The target is an MmcQ/YjbR family DNA-binding protein from Corynebacterium.

Target sequence: MSDTAPVFSHARSAALELPGAELTHPFGPAWDVWKVRGKVFALLTEEAGKPMVIVKSEPLTGETLRAEFPLITPGYHMNKKHWITLVDGLPSNVIWELVTESYRLVIAQLPRHSRPIDPETFGRAKLREKTEE

Starting minibinder: DRREAERLIRAFEDFLERFKRALGDEDKDLGEMVEDDEEGLEKLKGMDLTARQYLAYFDFFIDDLLDDVRNEELRRLPYDVRERLRAILQ

This is the structural model for those sequences.
């Protein structure tokens, strides 16, 4: 698997900043699988040399994203309601935001005591600081 | 090995069929998720995975399905198949 594609670089960088995120290879070397507390939130793989990053999204959000960004397609090898595929050509901030959002969705489904960080306040601490003046 | 992989595949196919029957037409979103899992399984068969790799994929599909299943009686089927799949590999 190529590890120089921009979509991979952005996704890996985003995942590395997420508390408790671990890189695993449960499907073999062709897939990088990012987990938090055993649950998958991002998958990196190639098909016919085309890099793909697959992340979880809310179903309605996923529909809106695909309408706004033609490069975002349904999940590869996953159910199409909850998973979307990101490819090269997307803005880097979109890739970062969607990897982070997938992580937030996944940790929100964990038992509260197992969550590495609060999904309601993660990323919102800076927004709170601005509004608490 | 390949025999274990075939047993895992058959067990997961049986689960999907049983779950789809138990679900009926009452939840279209879950029905579509099962259909997506059936499609995903067919693609995985073309990849010639090891038994442990199949188990990892099936465990992922089961987790994803369980996140959406709210009916306690329906939830028993995914838990039961997960246990059966793990027993095939010990």
């Amino acid at each position: 698997m190529s590890d120089t594609a921009p979509v991979f670089s952005h996704a890996r960088s985003a995942a590395l900043e997420l508390p408790g995120a671990e890189l695993t290879h449960p499907f073999g070397p062709a897939w990088d699988v990012w987990k938090v507390r055993g649950k998958v939130f991002a998958l990196l793989t190639e098909e016919a040399g085309k890099p793909m990053v697959i992340v979880k999204s809310e179903p309605l959000t996923g529909e809106t994203l695909r309408a706004e960004f033609p490069l975002i397609t349904p999940g590869y090898h996953m159910n199409k309601k909850h998973w979307i595929t990101l490819v090269d050509g997307l803005p880097s901030n979109v890739i970062w935001e969607l990897v982070t959002e997938s992580y937030r969705l996944v940790i929100a489904q964990l038992p509260r005591h197992s969550r590495p960080i609060d999904p309601e306040t993660f990323g919102r601490a800076k927004l709170r600081e601005k509004t608490e003046e | 090995d390949r025999r274990e992989a075939e047993r895992l595949i058959r067990a997961f196919e049986d689960f999907l069929e049983r779950f789809k029957r138990a679900l009926g037409d009452e939840d279209k979103d879950l029905g579509e998720m099962v259909e997506d899992d059936e499609e995903g399984l067919e693609k995985l068969k073309g990849m010639d995975l090891t038994a442990r790799q199949y188990l990892a994929y099936f465990d992922f599909f089961i987790d994803d399905l369980l996140d959406d299943v709210r009916n306690e009686e329906l939830r028993r089927l995914p838990y039961d198949v997960r246990e059966r799949l793990r027993a095939i590999l010990q």

All structures here are predicted, and every effect on binding is a computational judgment of the modelled interface, not a measurement.

## Mutant 1: D36N/K43R/D63S

Computed binding goes down from the starting design. In helix 2, D36 lies against target N79 and K80, with a salt bridge to K80 and a hydrogen bond to its backbone. Neutral N36 only hydrogen-bonds to N79. R43 still rests on target H77, and position 63 still grazes target K39. The lost hold on K80 is the likeliest cause, though it isn't isolated.

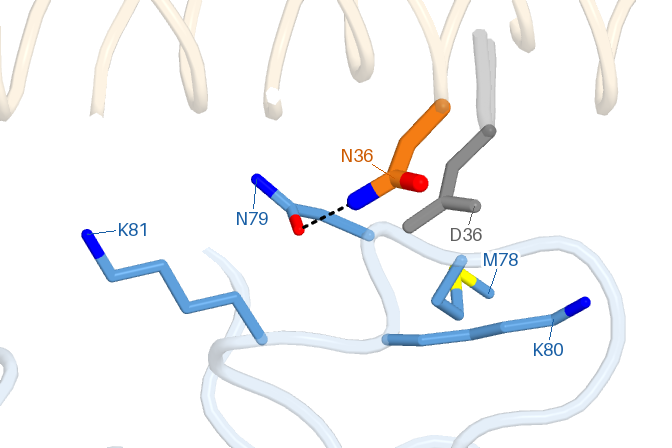
D36N near target N79 and K80, with the old side chain gray, the new one orange and target residues blue. The close-ups each come from a single predicted structure, whose polar contacts are dashed; only those that persist from model to model count as bonds in the text.

## Mutant 2: D63P

The predicted effect is strongly negative, and the complex can't be modelled reliably. D63 only brushes target K39, but it sits within helix 3, which supplies much of the interface. Proline lacks a backbone NH and probably distorts that helix.

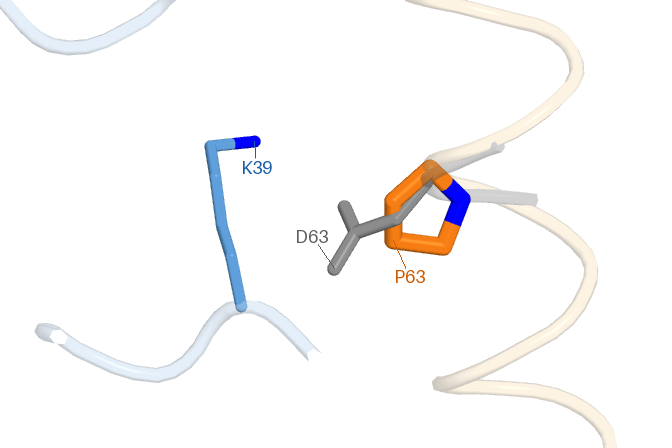
D63P beside target K39.

## Mutant 3: F61S/D64F/D67Y

The calculation strongly disfavors this mutant and finds no dependable binding mode. Binder D64 pairs with target K56 and hydrogen-bonds to N79 and W83, while D67 bridges target K39 and K56. Aromatic rings can't replace those charge pairs. F61S also removes a large hydrophobic side chain near target H77, so the blame may be shared.

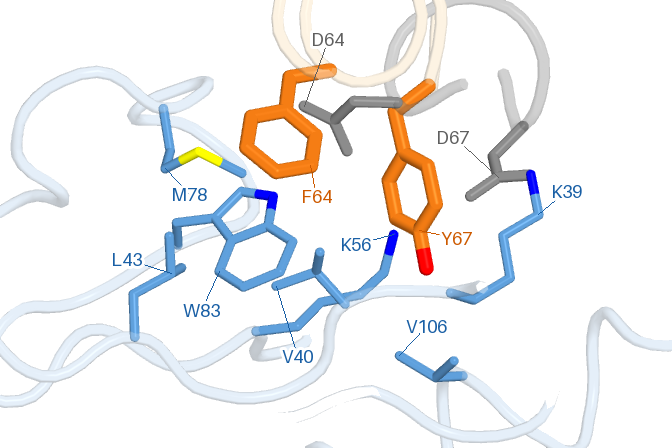
D64F and D67Y near target K39, K56 and W83.

## Mutant 4: D36E/K43H

Computed binding is about unchanged. E36 still lies against target N79 and K80 and keeps the backbone hydrogen bond, while H43 adds a hydrogen bond to target H77. Both position 36 and binder E39 lose their salt bridges to K80, so those look dispensable, unless H43 compensates. The starting design stays the running best.

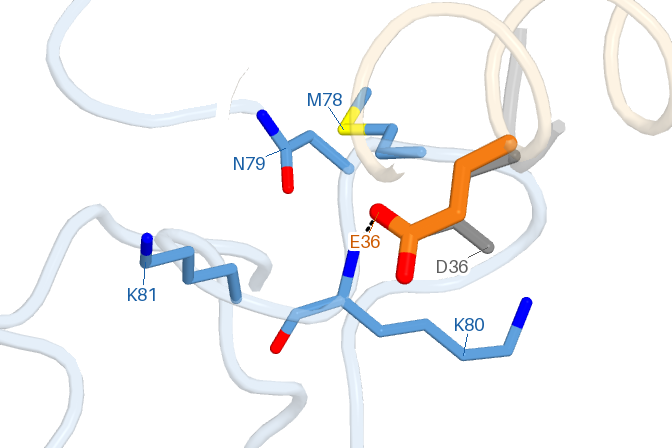
D36E near target N79 and K80.

## Mutant 5: E39Q

The predicted effect is neutral. Removing this helix 2 charge breaks its salt bridge to target K80, and binder Y57 also loses its hydrogen bond to target W31. Neither interaction seems to contribute much.

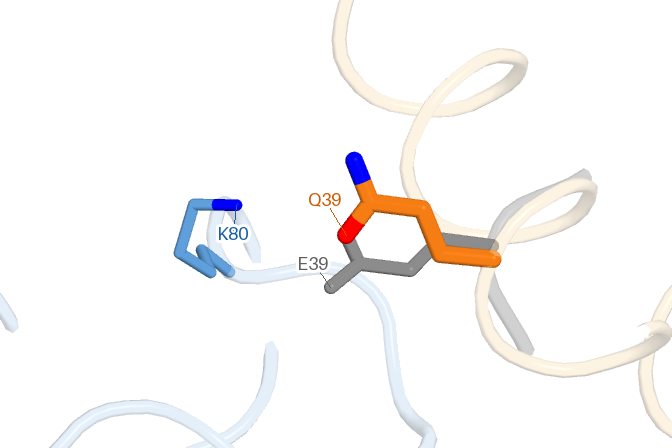
E39Q beside target K80.

## Mutant 6: D64E

Computed binding goes up, making this the running best. E64 keeps the aspartate's partners: a salt bridge to target K56, hydrogen bonds to N79 and W83, and contact with the W83 ring. Binder Q53 loses its hydrogen bond to the target F27 backbone. The contacts don't explain the gain, though the longer side chain may reach the same partners more comfortably.

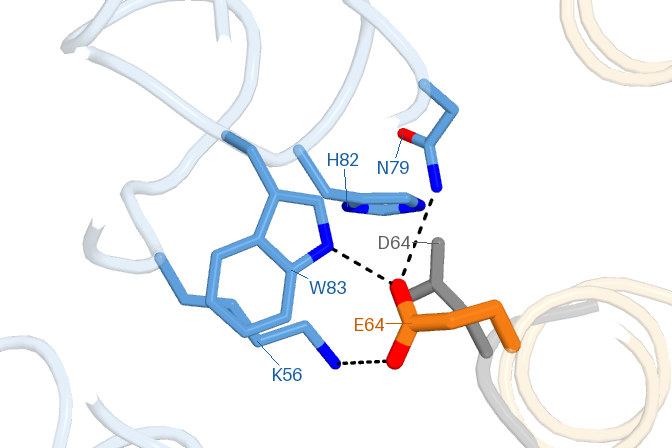
D64E among target K56, N79, H82 and W83.

## Mutant 7: L44I/Y57F

This pair is favored by the calculation and joins D64E in the running best. F57 lies against target F27 and W31 as the tyrosine did, and I44 in helix 2 now grazes target H77. Binder Q53 gains contact with target G28, and F60 with F27, while E64 loses its hydrogen bond to N79. A ring without the hydroxyl may suit this aromatic patch, but neither mutation is tested alone.

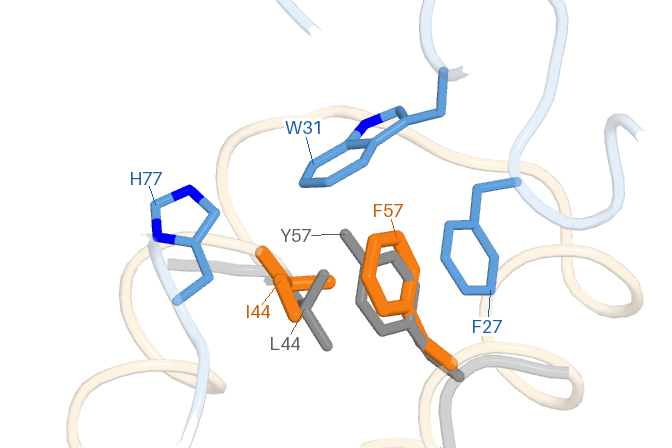
Y57F and L44I with target F27, W31 and H77.

## Mutant 8: I44S/D67G

Computed binding falls sharply, with no trustworthy placement of the binder. D67G removes a salt bridge to target K39 and puts a flexible glycine in helix 3. I44S replaces a hydrophobic residue that hardly contacts the target but may support the binder's fold. Either could be responsible.

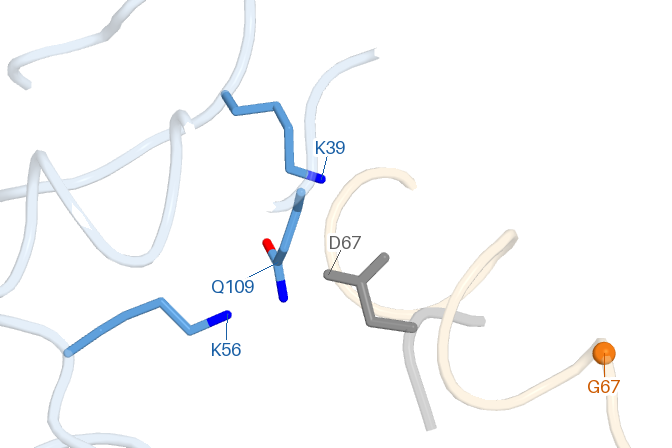
D67G, laid onto the earlier design's pose, near target K39, K56 and Q109.

## Mutant 9: Q53E/D68E

The calculation sees little difference from the running best. E53 adds a hydrogen bond to the target G28 backbone, and binder D67 gains a salt bridge to target K56. E68 still touches target H82 but loses the aspartate's hydrogen bond to it and salt bridge to K81. Binder D29 and M33 also lose contact with K81. Gains and losses may cancel.

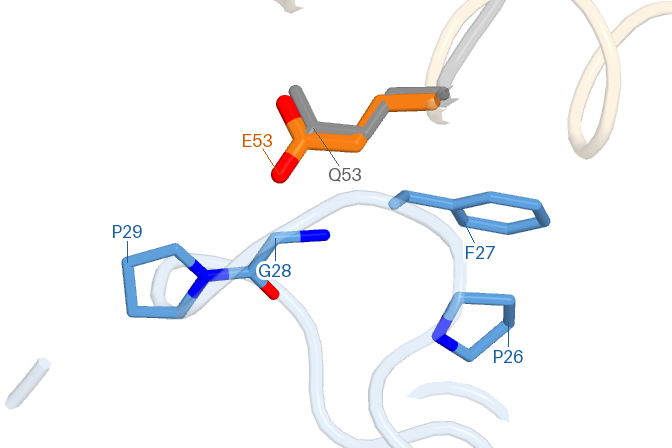
Q53E beside the target loop from P26 to P29.

## Mutant 10: E39W/A56F/E64M

The predicted effect is strongly negative. Binder W39 trades the salt bridge with target K80 for contact with Y76 and H77. Binder F56 extends beyond target P26 and F27 to V33 and K35. M64 touches target M78 and W83 but can't form the salt bridge to K56 or the hydrogen bond to W83. Added hydrophobic contact apparently doesn't make up for that polar anchor, and the bulky rings may also shift the binder.

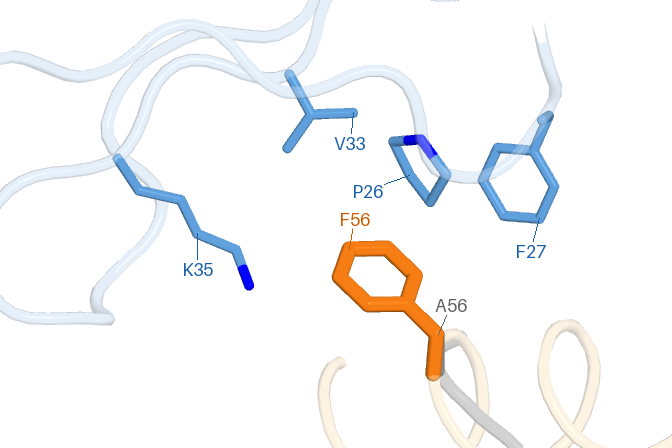
A56F with target P26, F27, V33 and K35.

## Mutant 11: D48P

Computed binding holds about level, so the running best stays. Position 48 makes no lasting contact with the target as either residue, though binder Q53 slips off target G28. Unlike position 63, it lies in a loop, where proline is probably easier to accommodate.

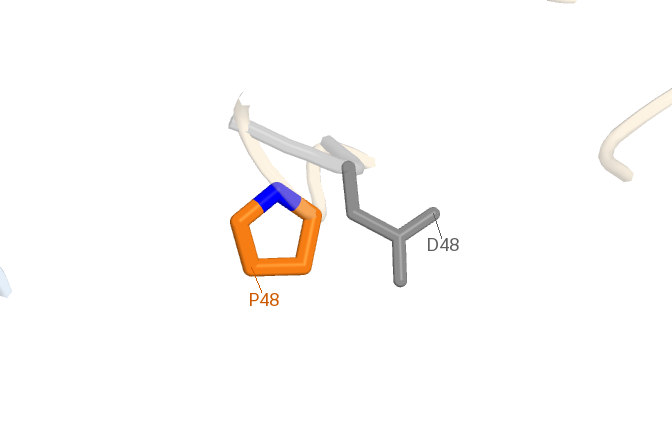
D48P, with no target residue close enough to draw.

## Mutant 12: K43N/F57V/D67F

This combination is disfavored by the calculation. N43 adds a hydrogen bond to target H77, but the smaller V57 touches target F27 without reaching W31. F67 lies against target K56, H82 and Q109 and gives up the salt bridge to K39, which binder D63 picks up. Losing the ring at 57 or the acid at 67 could explain the drop.

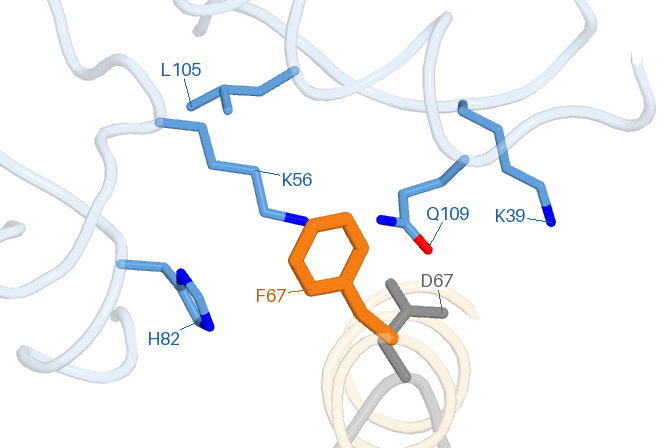
D67F near target K39, K56, H82 and Q109.

## Mutant 13: Q53E/F61Y/I62A

The predicted effect is positive, and all three mutations enter the running best. E53 again hydrogen-bonds to the target G28 backbone. Where F61 only skimmed target H77 and M78, Y61 hydrogen-bonds to the H77 backbone. Position 62 stays out of the interface.

Binder D63 gains a salt bridge to target K39 and E64 regains its hydrogen bond to N79, while D29 loses a salt bridge to K81. The new backbone hydrogen bonds plausibly help, but no single mutation can be credited.

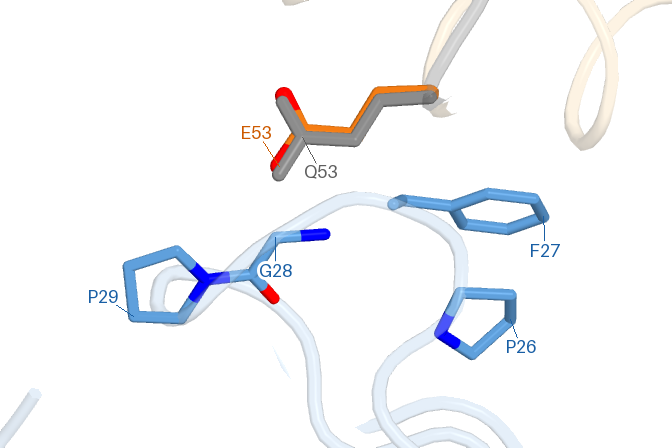
Q53E near target F27 and G28.

## Mutant 14: R7E/D68Q

Computed binding goes down. Position 7 in helix 1 is off the interface, which makes D68Q the likelier cause. Q68 still touches target H82 but loses the hydrogen bond to it and the salt bridge to K81, and E64 lets go of target N79. New salt bridges from binder D29 and E32 to K81, and from D67 to target K56, apparently don't compensate.

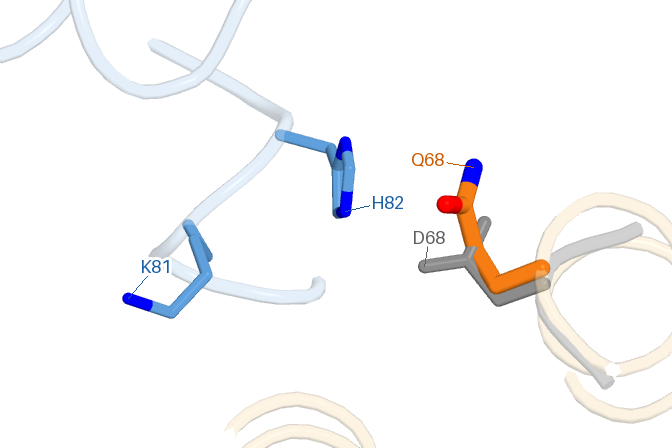
D68Q beside target K81 and H82.

## Mutant 15: D48P

On the updated running best, the predicted effect is again neutral. The loop residue stays clear of the target, and the other contacts are unchanged. The proline is not carried forward.

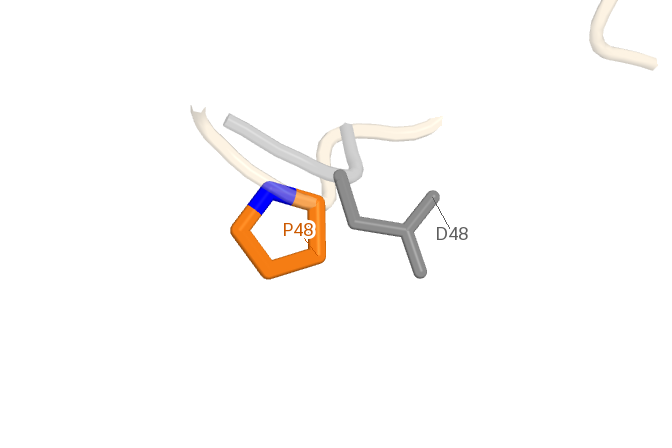
D48P, with no target residue within drawing range.

## Mutant 16: E4R/K43I/A56G

The calculation heavily disfavors this mutant and can't place it with confidence. Binder A56 fits against target P26 and F27, so glycine removes that methyl group and may loosen helix 3. K43I puts a branched hydrophobe where lysine met target H77, and E4R is outside the interface. A56G is a reasonable suspect, but it isn't isolated.

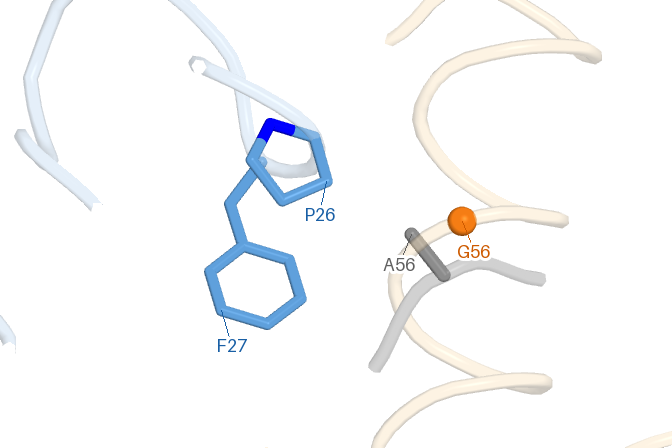
A56G beside target P26 and F27.

## Mutant 17: G40L/D68Q

The predicted effect is negative. L40 in helix 2 makes new contact with target H77 and M78, but Q68 only brushes H82 and Q109, losing the aspartate's polar interactions. Binder E53 and E64 lose their hydrogen bonds to target G28 and N79, while D29 and E32 again pair with K81. Both D68Q mutants fare worse, which suggests the charge matters, although L40 may also crowd the interface.

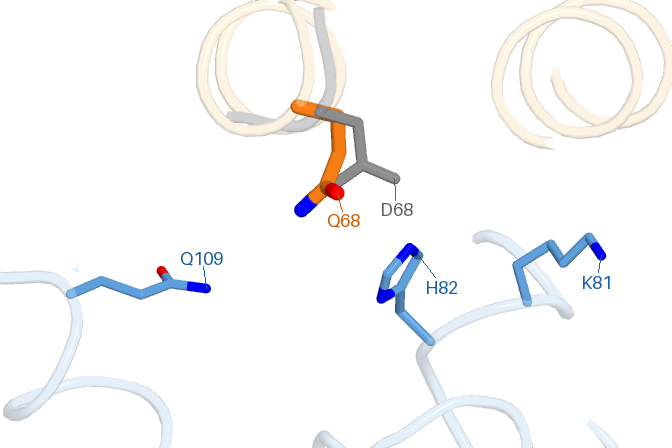
D68Q near target K81, H82 and Q109.

## What this target wants

The overall best is mutant 13, carrying L44I/Q53E/Y57F/F61Y/I62A/D64E. Its interface is modelled confidently, and its predicted binding is far better than the starting design's.

Final sequence: DRREAERLIRAFEDFLERFKRALGDEDKDLGEMVEDDEEGLEKIKGMDLTAREYLAFFDFYADELLDDVRNEELRRLPYDVRERLRAILQ

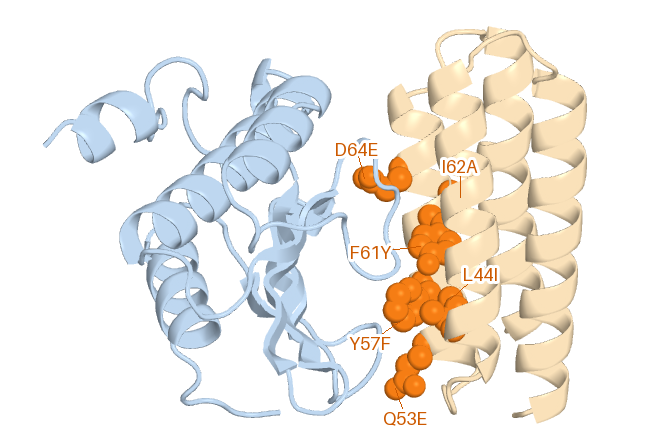
The final complex, with the target pale blue, the binder pale orange and side chains that differ from the start as orange spheres.

The predictions favor a helix 3 with a hydrophobic stretch followed by an acidic one. Binder A56, F57 and F60 surround target F27, with F57 reaching W31 and F60 (never mutated here) also touching V40, M78 and W83. Alanine seems to suit position 56, and an aromatic ring position 57. On either side, E53 and Y61 hydrogen-bond to the target backbone at G28 and H77.

The acidic stretch answers the target's lysines. Binder D63 and D67 pair with target K39, E64 with K56, and D68 with K81 while also hydrogen-bonding to H82. Glutamate at 64 is the only improvement traced to a single mutation.

On helix 2, binder M33, D36 and K43 follow the target loop from H77 to H82. An acid at 36 that holds the K80 backbone looks useful, while the charge at binder position 39 appears optional.

The calculations argue against proline in helix 3, and probably glycine too. Every mutant that gives up the acid at 64, 67 or 68 is also disfavored, always alongside other mutations, even when larger side chains add new contacts.